# Reading the interface between a nanobody and a DUF493 protein

The target is a DUF493 domain-containing protein from Bacteroidota, and the sequence used here may be just one domain of it.

Target sequence: MLSDEVKERLRQRLDQVHEWPSVYMFKFILEPDADRLEAVTALFPPEAERLRKYSTSGKYLSLTFTEVMMSAGDVVERYDRASAIPGLIVL

Starting nanobody (VHH): QLQLVESGGGLVQAGGSLRLSCTASGSTAAMGWFRQGPGKEREFVAYINWLIDSIYYADSVKGRFTISRDNAKNTLYLQMNSLKSEDTAVYYCAATPSSNLGLQVWGKGTRVTVSS

This is the structural model for those sequences.
Amino acid sequence: MLSDEVKERLRQRLDQVHEWPSVYMFKFILEPDADRLEAVTALFPPEAERLRKYSTSGKYLSLTFTEVMMSAGDVVERYDRASAIPGLIVL
Amino acid sequence: QLQLVESGGGLVQAGGSLRLSCTASGSTAAMGWFRQGPGKEREFVAYINWLIDSIYYADSVKGRFTISRDNAKNTLYLQMNSLKSEDTAVYYCAATPSSNLGLQVWGKGTRVTVSS
């Protein structure tokens, strides 16, 4: 869970570099786990997934989602929800 | 375009230490280290995301490596202790520029060789 201070800083930074609406890219790395993969995928509409690439060993999975975001607040909320997923690396 | 310059690689004996540096030419939102060993694909090592105040480590390096940043210098560090032959690799710096949060930029890498 992100703190209120982190959320406000993120919101301000997003507003400084983005106009809304805009296409936003969410990037993750994780050790593959059925529950973890389901949890992160459930944060996005099915058509948002752009990349699913396993490392050669299968130990790590890289995921990329793109979505049209209407505000910085919507992006912050998505990061907050993602932060609750154990073992999810947010790039 | 954001540029990343790594330094600090070299030859070191097993059990030894090295500190890698990566200096960014501009403001970044997140930075980290990846590595590619001989005959292997590039793998995650450590990452800091200061948009969300998070630090991540691969299990293989936890307790031995420490990632840190000097914000004033736009410089990322990787302190590598208790080095093993398995840590031999080219270490790449990666960053998310502040100006484009959807982009990932890579350095050219710095070589670390750990001899037994």

The site spans the target's helices (including R9, R13, L14 and Y79), its strands (Y24, M25, K27 and I29) and its loops, including the N-terminus and the hydrophobic tail I89, V90 and L91. Numbering runs sequentially along each chain rather than by an antibody scheme.

All structures and outcomes here are computed predictions, untested by experiment. Each step mutates the incumbent, the best design so far.

## Step 1

Does N to M at position 49 make the nanobody bind less well than the starting design?

Prediction: Yes, far less well. Binder N49 hydrogen-bonds to the backbone of target V90, and with methionine the binder cannot be placed reliably. Methionine lacks the amide group, which suggests that this bond helps anchor the complex.

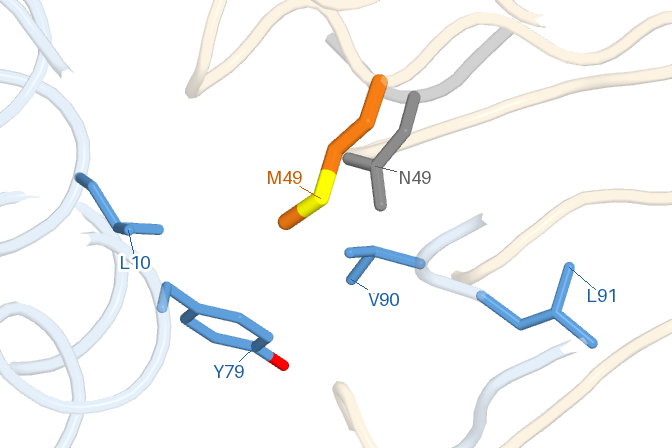
N to M at position 49, with the old side chain gray, the new one orange, and target L10, Y79, V90 and L91 blue. Throughout, dashed lines are the polar contacts of just the one model drawn; the text follows the consensus of the predictions, so the two can differ.

## Step 2

Is S to R at position 54 worth synthesizing for tighter binding?

Prediction: Yes, it is likely worth making. Serine has no lasting partner, whereas arginine hydrogen-bonds to the backbone of target M1, plausibly thanks to its longer reach. Binder E41 also gains hydrogen bonds to target S57. R54 is carried forward.

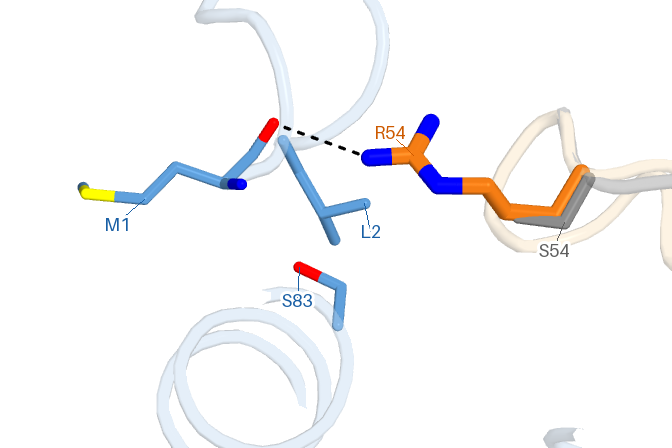
S to R at position 54, beside target M1, L2 and S83.

## Step 3

True or false: T to K at position 28, Y to F at position 56 and G to D at position 102 together weaken binding?

Prediction: True, modelled binding weakens. F56 still rests against target I89 and V90 but lacks the hydroxyl that bonds to the V90 backbone. K28 loses threonine's light touch on target R13, and binder L101 comes off target Y24. D102 turns glycine's faint contacts into packing on target M25 and a backbone hydrogen bond to K27. No single mutation can be blamed.

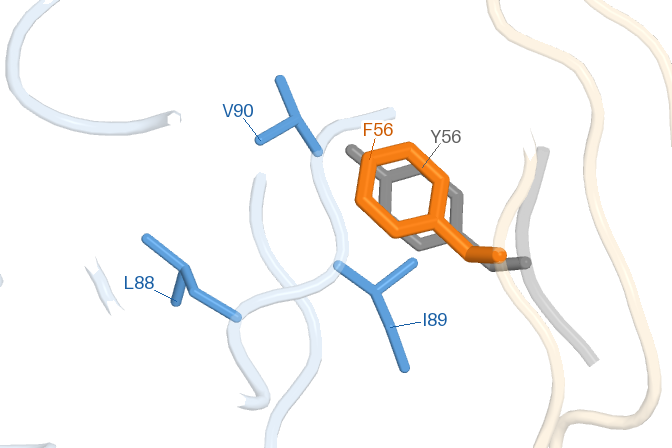
Y to F at position 56, beside target L88, I89 and V90.

## Step 4

Does a variant with Y to I at position 47, S to L at position 98 and S to A at position 99 bind less well than the incumbent?

Prediction: Yes, less well. Position 47 keeps its contact with target L91, and position 99 still grazes target V17. Leucine cannot make serine's hydrogen bond to target R13, and binder Y56 stops packing against target V90. Either loss may contribute.

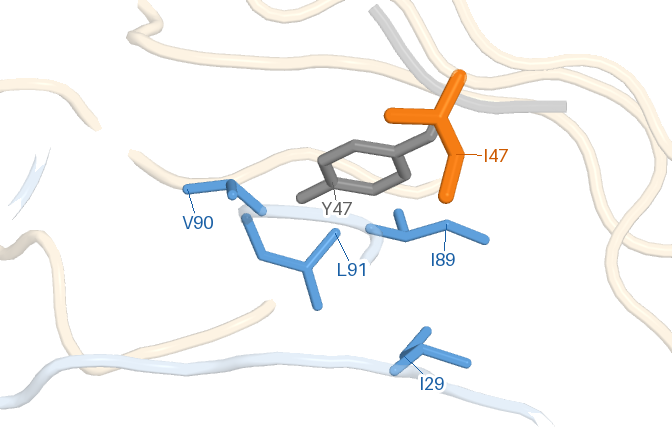
Y to I at position 47, beside target I29, I89, V90 and L91.

## Step 5

Is L to V at position 101 worth making for a tighter grip?

Prediction: Yes, binding is expected to improve. Leucine lies against target H18 and Y24, while valine only brushes V23, Y24 and M25. However, binder N100 now packs against and hydrogen-bonds to target Y24, and binder T96 meets target L91. The gain may come from these neighbours settling in. V101 joins the incumbent.

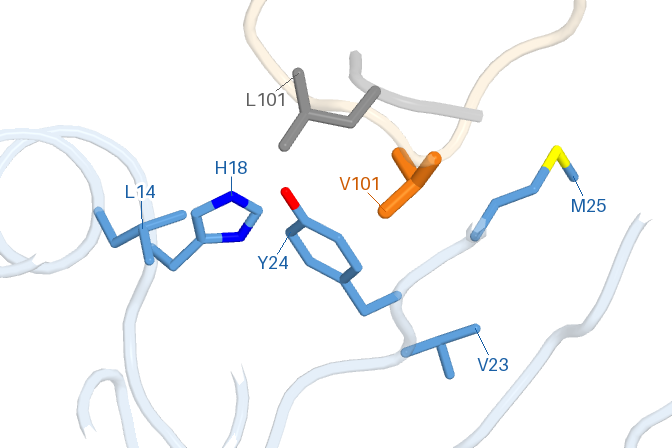
L to V at position 101, beside target H18, V23, Y24 and M25.

## Step 6

True or false: D to G at position 53, N to D at position 100 and V to F at position 101 make a weaker binder?

Prediction: True, a much weaker one. F101 reaches further than valine, settling against target L14, V17 and Y24. But D100 loses asparagine's hydrogen bonds to target Y24, M25 and Y79, and G53 gives up most of aspartate's contact with target V6. These losses seem to outweigh the new packing.

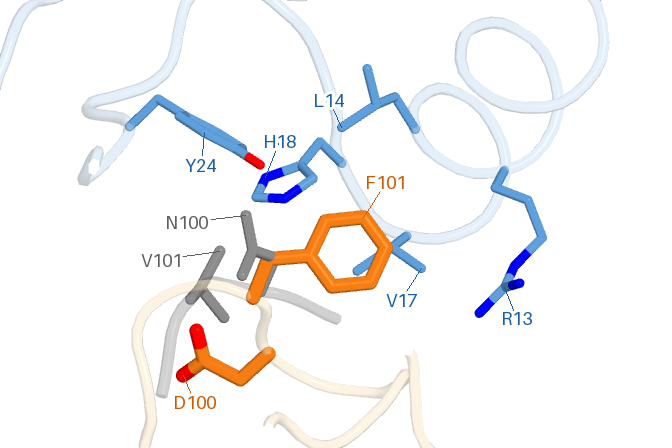
V to F at position 101 and N to D at position 100 near target L14, V17 and Y24, with the old binder overlaid on the new pose.

## Step 7

Does I to V at position 52 bind less well than the incumbent?

Prediction: Yes, by a wide margin. Isoleucine touches target L2, Y79 and V90. Valine, one carbon smaller, misses L2, so this hydrophobic patch probably needs the fuller side chain.

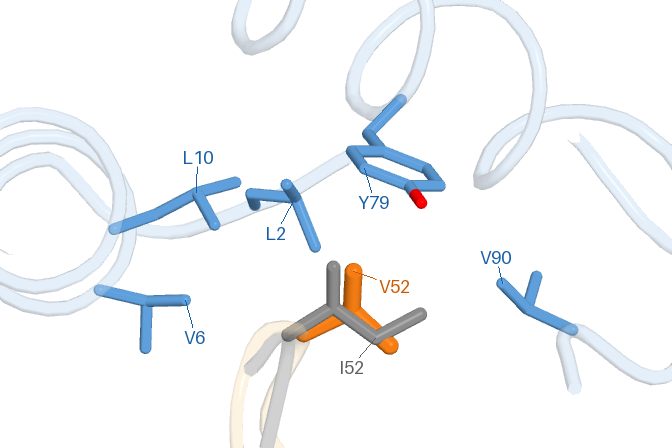
I to V at position 52, beside target L2, Y79 and V90.

## Step 8

Is G to N at position 102 worth synthesizing for higher affinity?

Prediction: No, it probably binds worse. Glycine skims target M25 and K27, while asparagine packs against M25 and bonds to its backbone. Meanwhile binder N100 loses a bond to that same backbone, and binder F44 leaves target Y60. The two asparagines may compete in this setting.

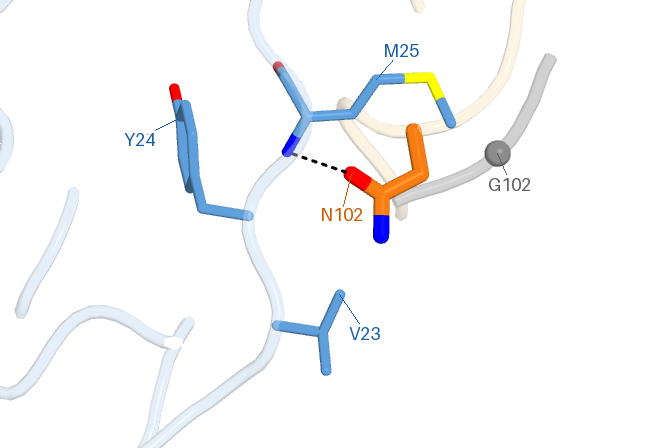
G to N at position 102, beside target V23, Y24 and M25.

## Step 9

True or false: S to E at position 99 weakens binding?

Prediction: True, computed binding falls. A backbone hydrogen bond to target H18 gives way to packing on V17, arguably a poor partner for a charged residue. Binder E41 and F44 also lose their respective contacts with target S57 and Y60.

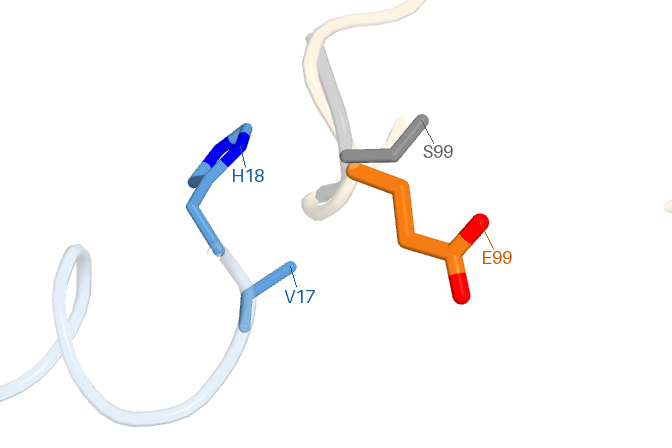
S to E at position 99, beside target V17 and H18.

## Step 10

Does Q to E at position 104 leave the nanobody binding less well?

Prediction: Yes, much less well. Both side chains only graze target K27 and L91, and glutamate forms no salt bridge with the lysine. Binder F44 comes off target Y60 and binder T96 off target L91, but the local contacts do not explain so large a drop.

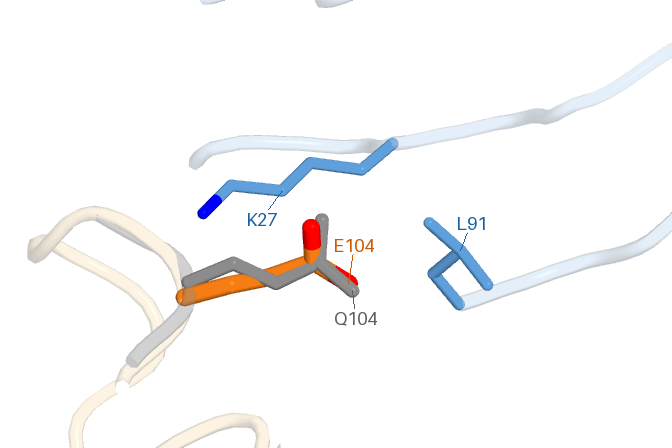
Q to E at position 104, beside target K27 and L91.

## Step 11

Is it worth combining I to V at position 52, G to N at position 102 and Q to E at position 104?

Prediction: No, binding is expected to be far worse. V52 keeps isoleucine's partners this time, and N102 adds bonds to the backbone of target V23 and M25. Yet packing against target R13, Y60 and L91 is lost elsewhere. Each mutation hurts alone, and they do not rescue one another.

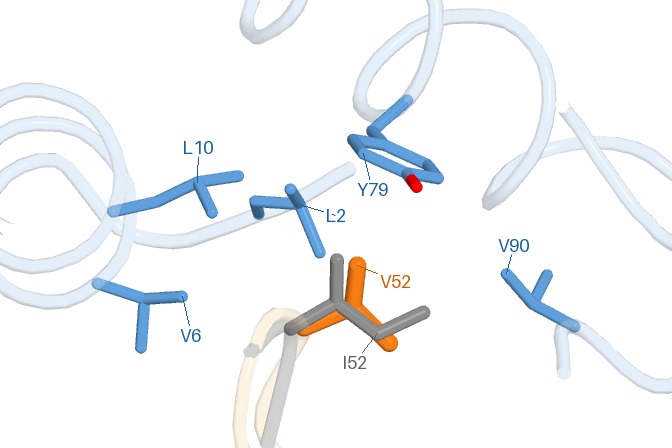
I to V at position 52, among target L2, V6, L10, Y79 and V90.

## Step 12

True or false: Y to K at position 56, S to D at position 98 and V to A at position 101 weaken the binder?

Prediction: True, severely. No dependable binding arrangement emerges, so the new contacts are unknown. Removing tyrosine's hold on target I89 and V90 is a plausible cause, but it cannot be separated from the other mutations.

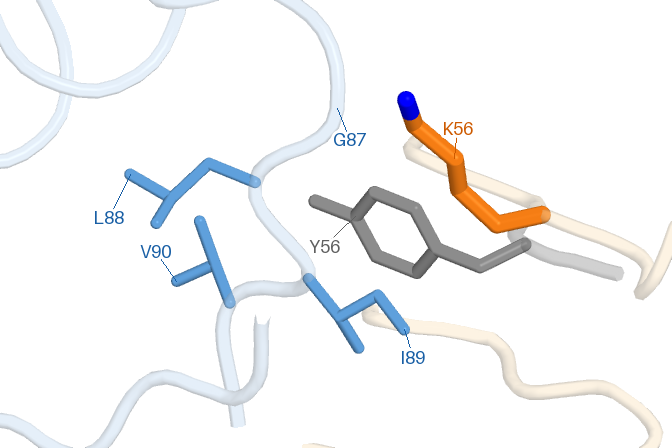
Y to K at position 56, with target G87, L88, I89 and V90.

## Step 13

Does N to D at position 100, on its own, bind less well than the incumbent?

Prediction: Yes, far less well. Asparagine hydrogen-bonds to target Y24, Y79 and the M25 backbone, while aspartate holds no stable contact. Their shapes are similar, so the missing amide donor or the added charge is the likely problem. This could also account for step 6.

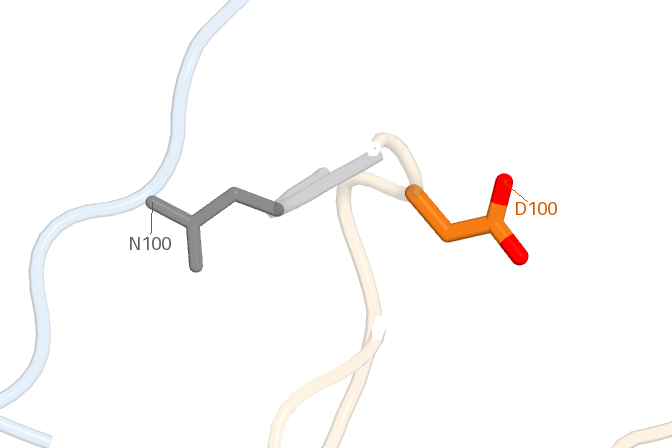
N to D at position 100, with the old binder overlaid on the new pose and no target residue near enough to draw.

## Step 14

Is R to M at position 54 worth making for tighter binding?

Prediction: No, it likely binds worse. Methionine loses arginine's bond to the backbone of target M1 and finds no replacement. Together with step 2, this suggests that the position needs both length and a hydrogen-bond donor.

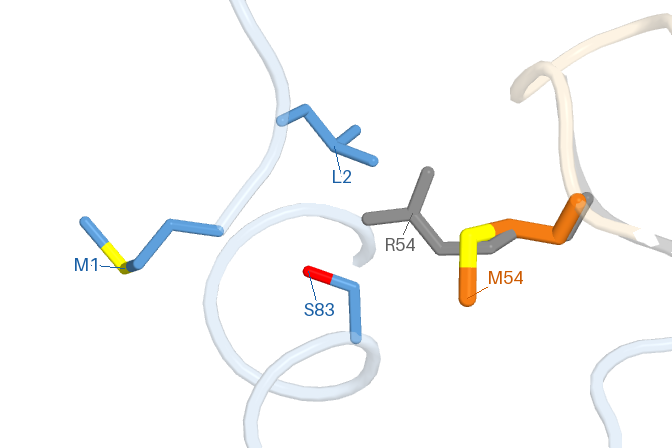
R to M at position 54, beside target M1, L2 and S83.

## Step 15

True or false: T to I at position 28 makes a weaker binder?

Prediction: True, modelled affinity drops. In the incumbent, T28 makes a backbone hydrogen bond to target R13, whereas I28 has no persistent contact. Isoleucine has the same backbone atoms, so it may act by shifting the loop.

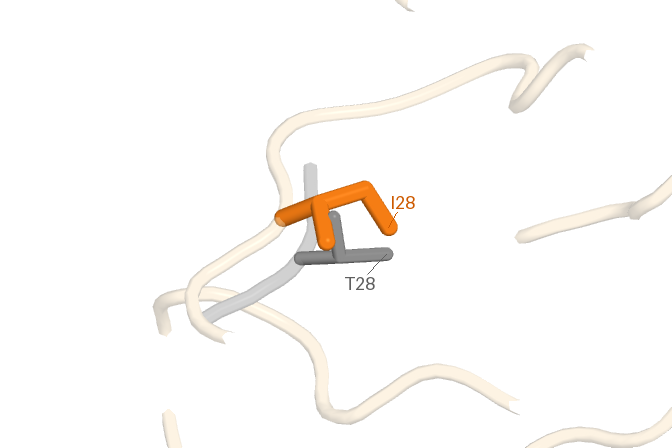
T to I at position 28, with no target residue near enough to draw.

## Step 16

Does a variant with A to Y at position 29, Y to G at position 56 and S to Y at position 98 bind less well?

Prediction: Yes, far less well, and its placement on the target is uncertain. Bulky rings replace small residues beside target R13, while glycine removes the ring lying on target I89 and V90. Crowding, lost packing or both could be responsible.

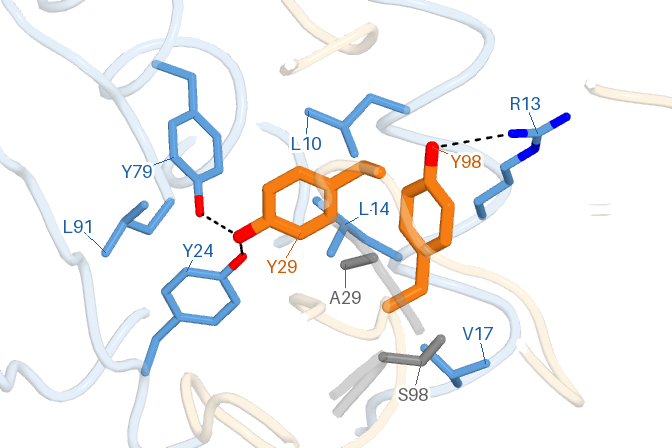
S to Y at position 98 and A to Y at position 29, with target R13, L14, V17 and Y24.

## Step 17

Is a variant with S to E at position 98, V to F at position 101 and G to N at position 102 worth synthesizing?

Prediction: Yes, tighter binding is expected, and all three mutations are carried forward. E98 replaces a hydrogen bond to target R13 with a salt bridge. Where valine makes only glancing contact, F101 nestles against target R13, L14, V17, H18 and Y24. N102 packs against target Y24 and M25 and bonds to the V23 and M25 backbones.

N102 hurts alone, and F101 appears in a losing variant in step 6, so the benefit seems to depend on the combination.

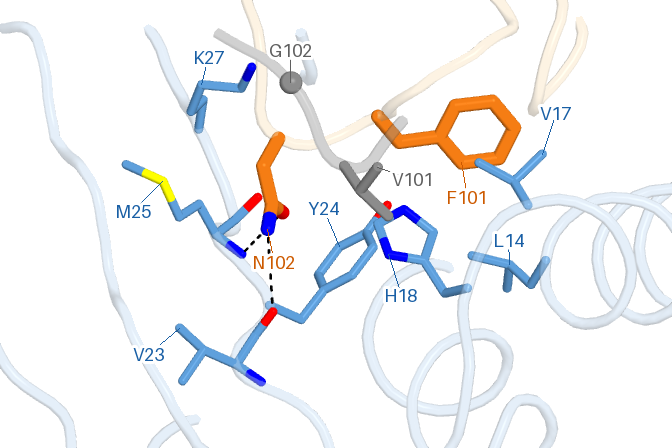
V to F at position 101 and G to N at position 102 near target L14, H18, Y24 and M25, with the old binder overlaid on the new pose.

## Step 18

True or false: A to W at position 29 weakens binding?

Prediction: True, greatly. Alanine just brushes target R13, while tryptophan lies against V17 and Y24. Elsewhere, binder D53 loses its salt bridge to target R9, and binder F44 and A58 lose packing on target I29 and Y60, respectively. The large ring may nudge the whole binder out of position.

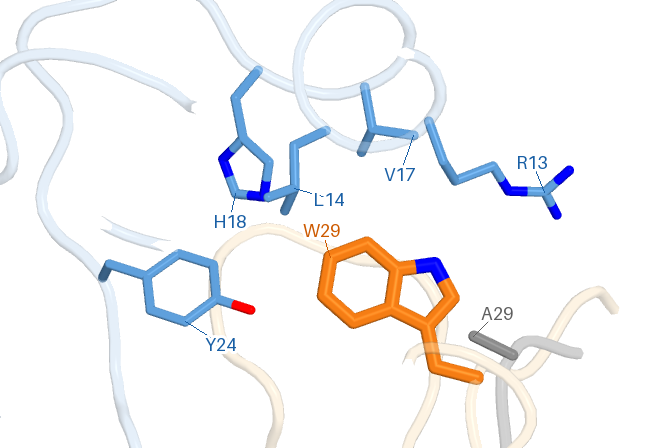
A to W at position 29, beside target R13, V17 and Y24.

## What this target wants from a binder

The best design comes from step 17 and is predicted to bind far better than the start. It differs by S to R at position 54, S to E at position 98, L to F at position 101 and G to N at position 102.

Final sequence: QLQLVESGGGLVQAGGSLRLSCTASGSTAAMGWFRQGPGKEREFVAYINWLIDRIYYADSVKGRFTISRDNAKNTLYLQMNSLKSEDTAVYYCAATPESNFNLQVWGKGTRVTVSS

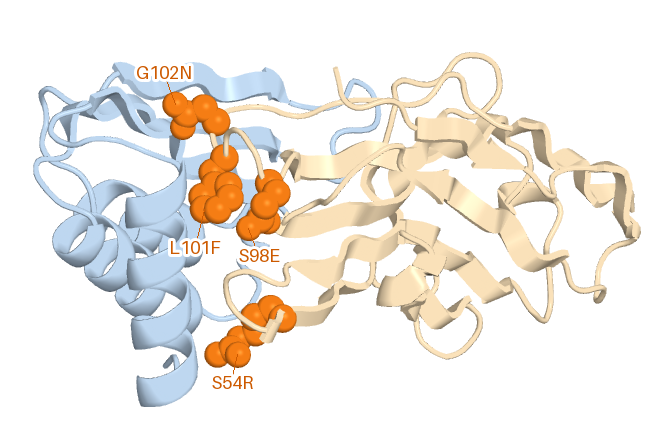
The final complex, with the target pale blue, the binder pale orange and the side chains that differ from the start as orange spheres.

Around the target's two ends, the predictions favor an amide at binder position 49, isoleucine at 52 and a long hydrogen-bond donor at 54. Binder F34, F44, Y47 and Y56 cover target I29 and the hydrophobic tail, though none of these aromatics is tested alone.

Between the target's helix and strand, they favor a neutral asparagine at binder position 100. Around it they favor a set of residues taken together: glutamate at 98 facing target R13, phenylalanine at 101 against the hydrophobic surface, and asparagine at 102 along the target's backbone.

The predictions argue against acids at binder positions 99, 100 and 104, isoleucine at 28 and large rings at 29. A new contact is worth little here if it costs established ones elsewhere.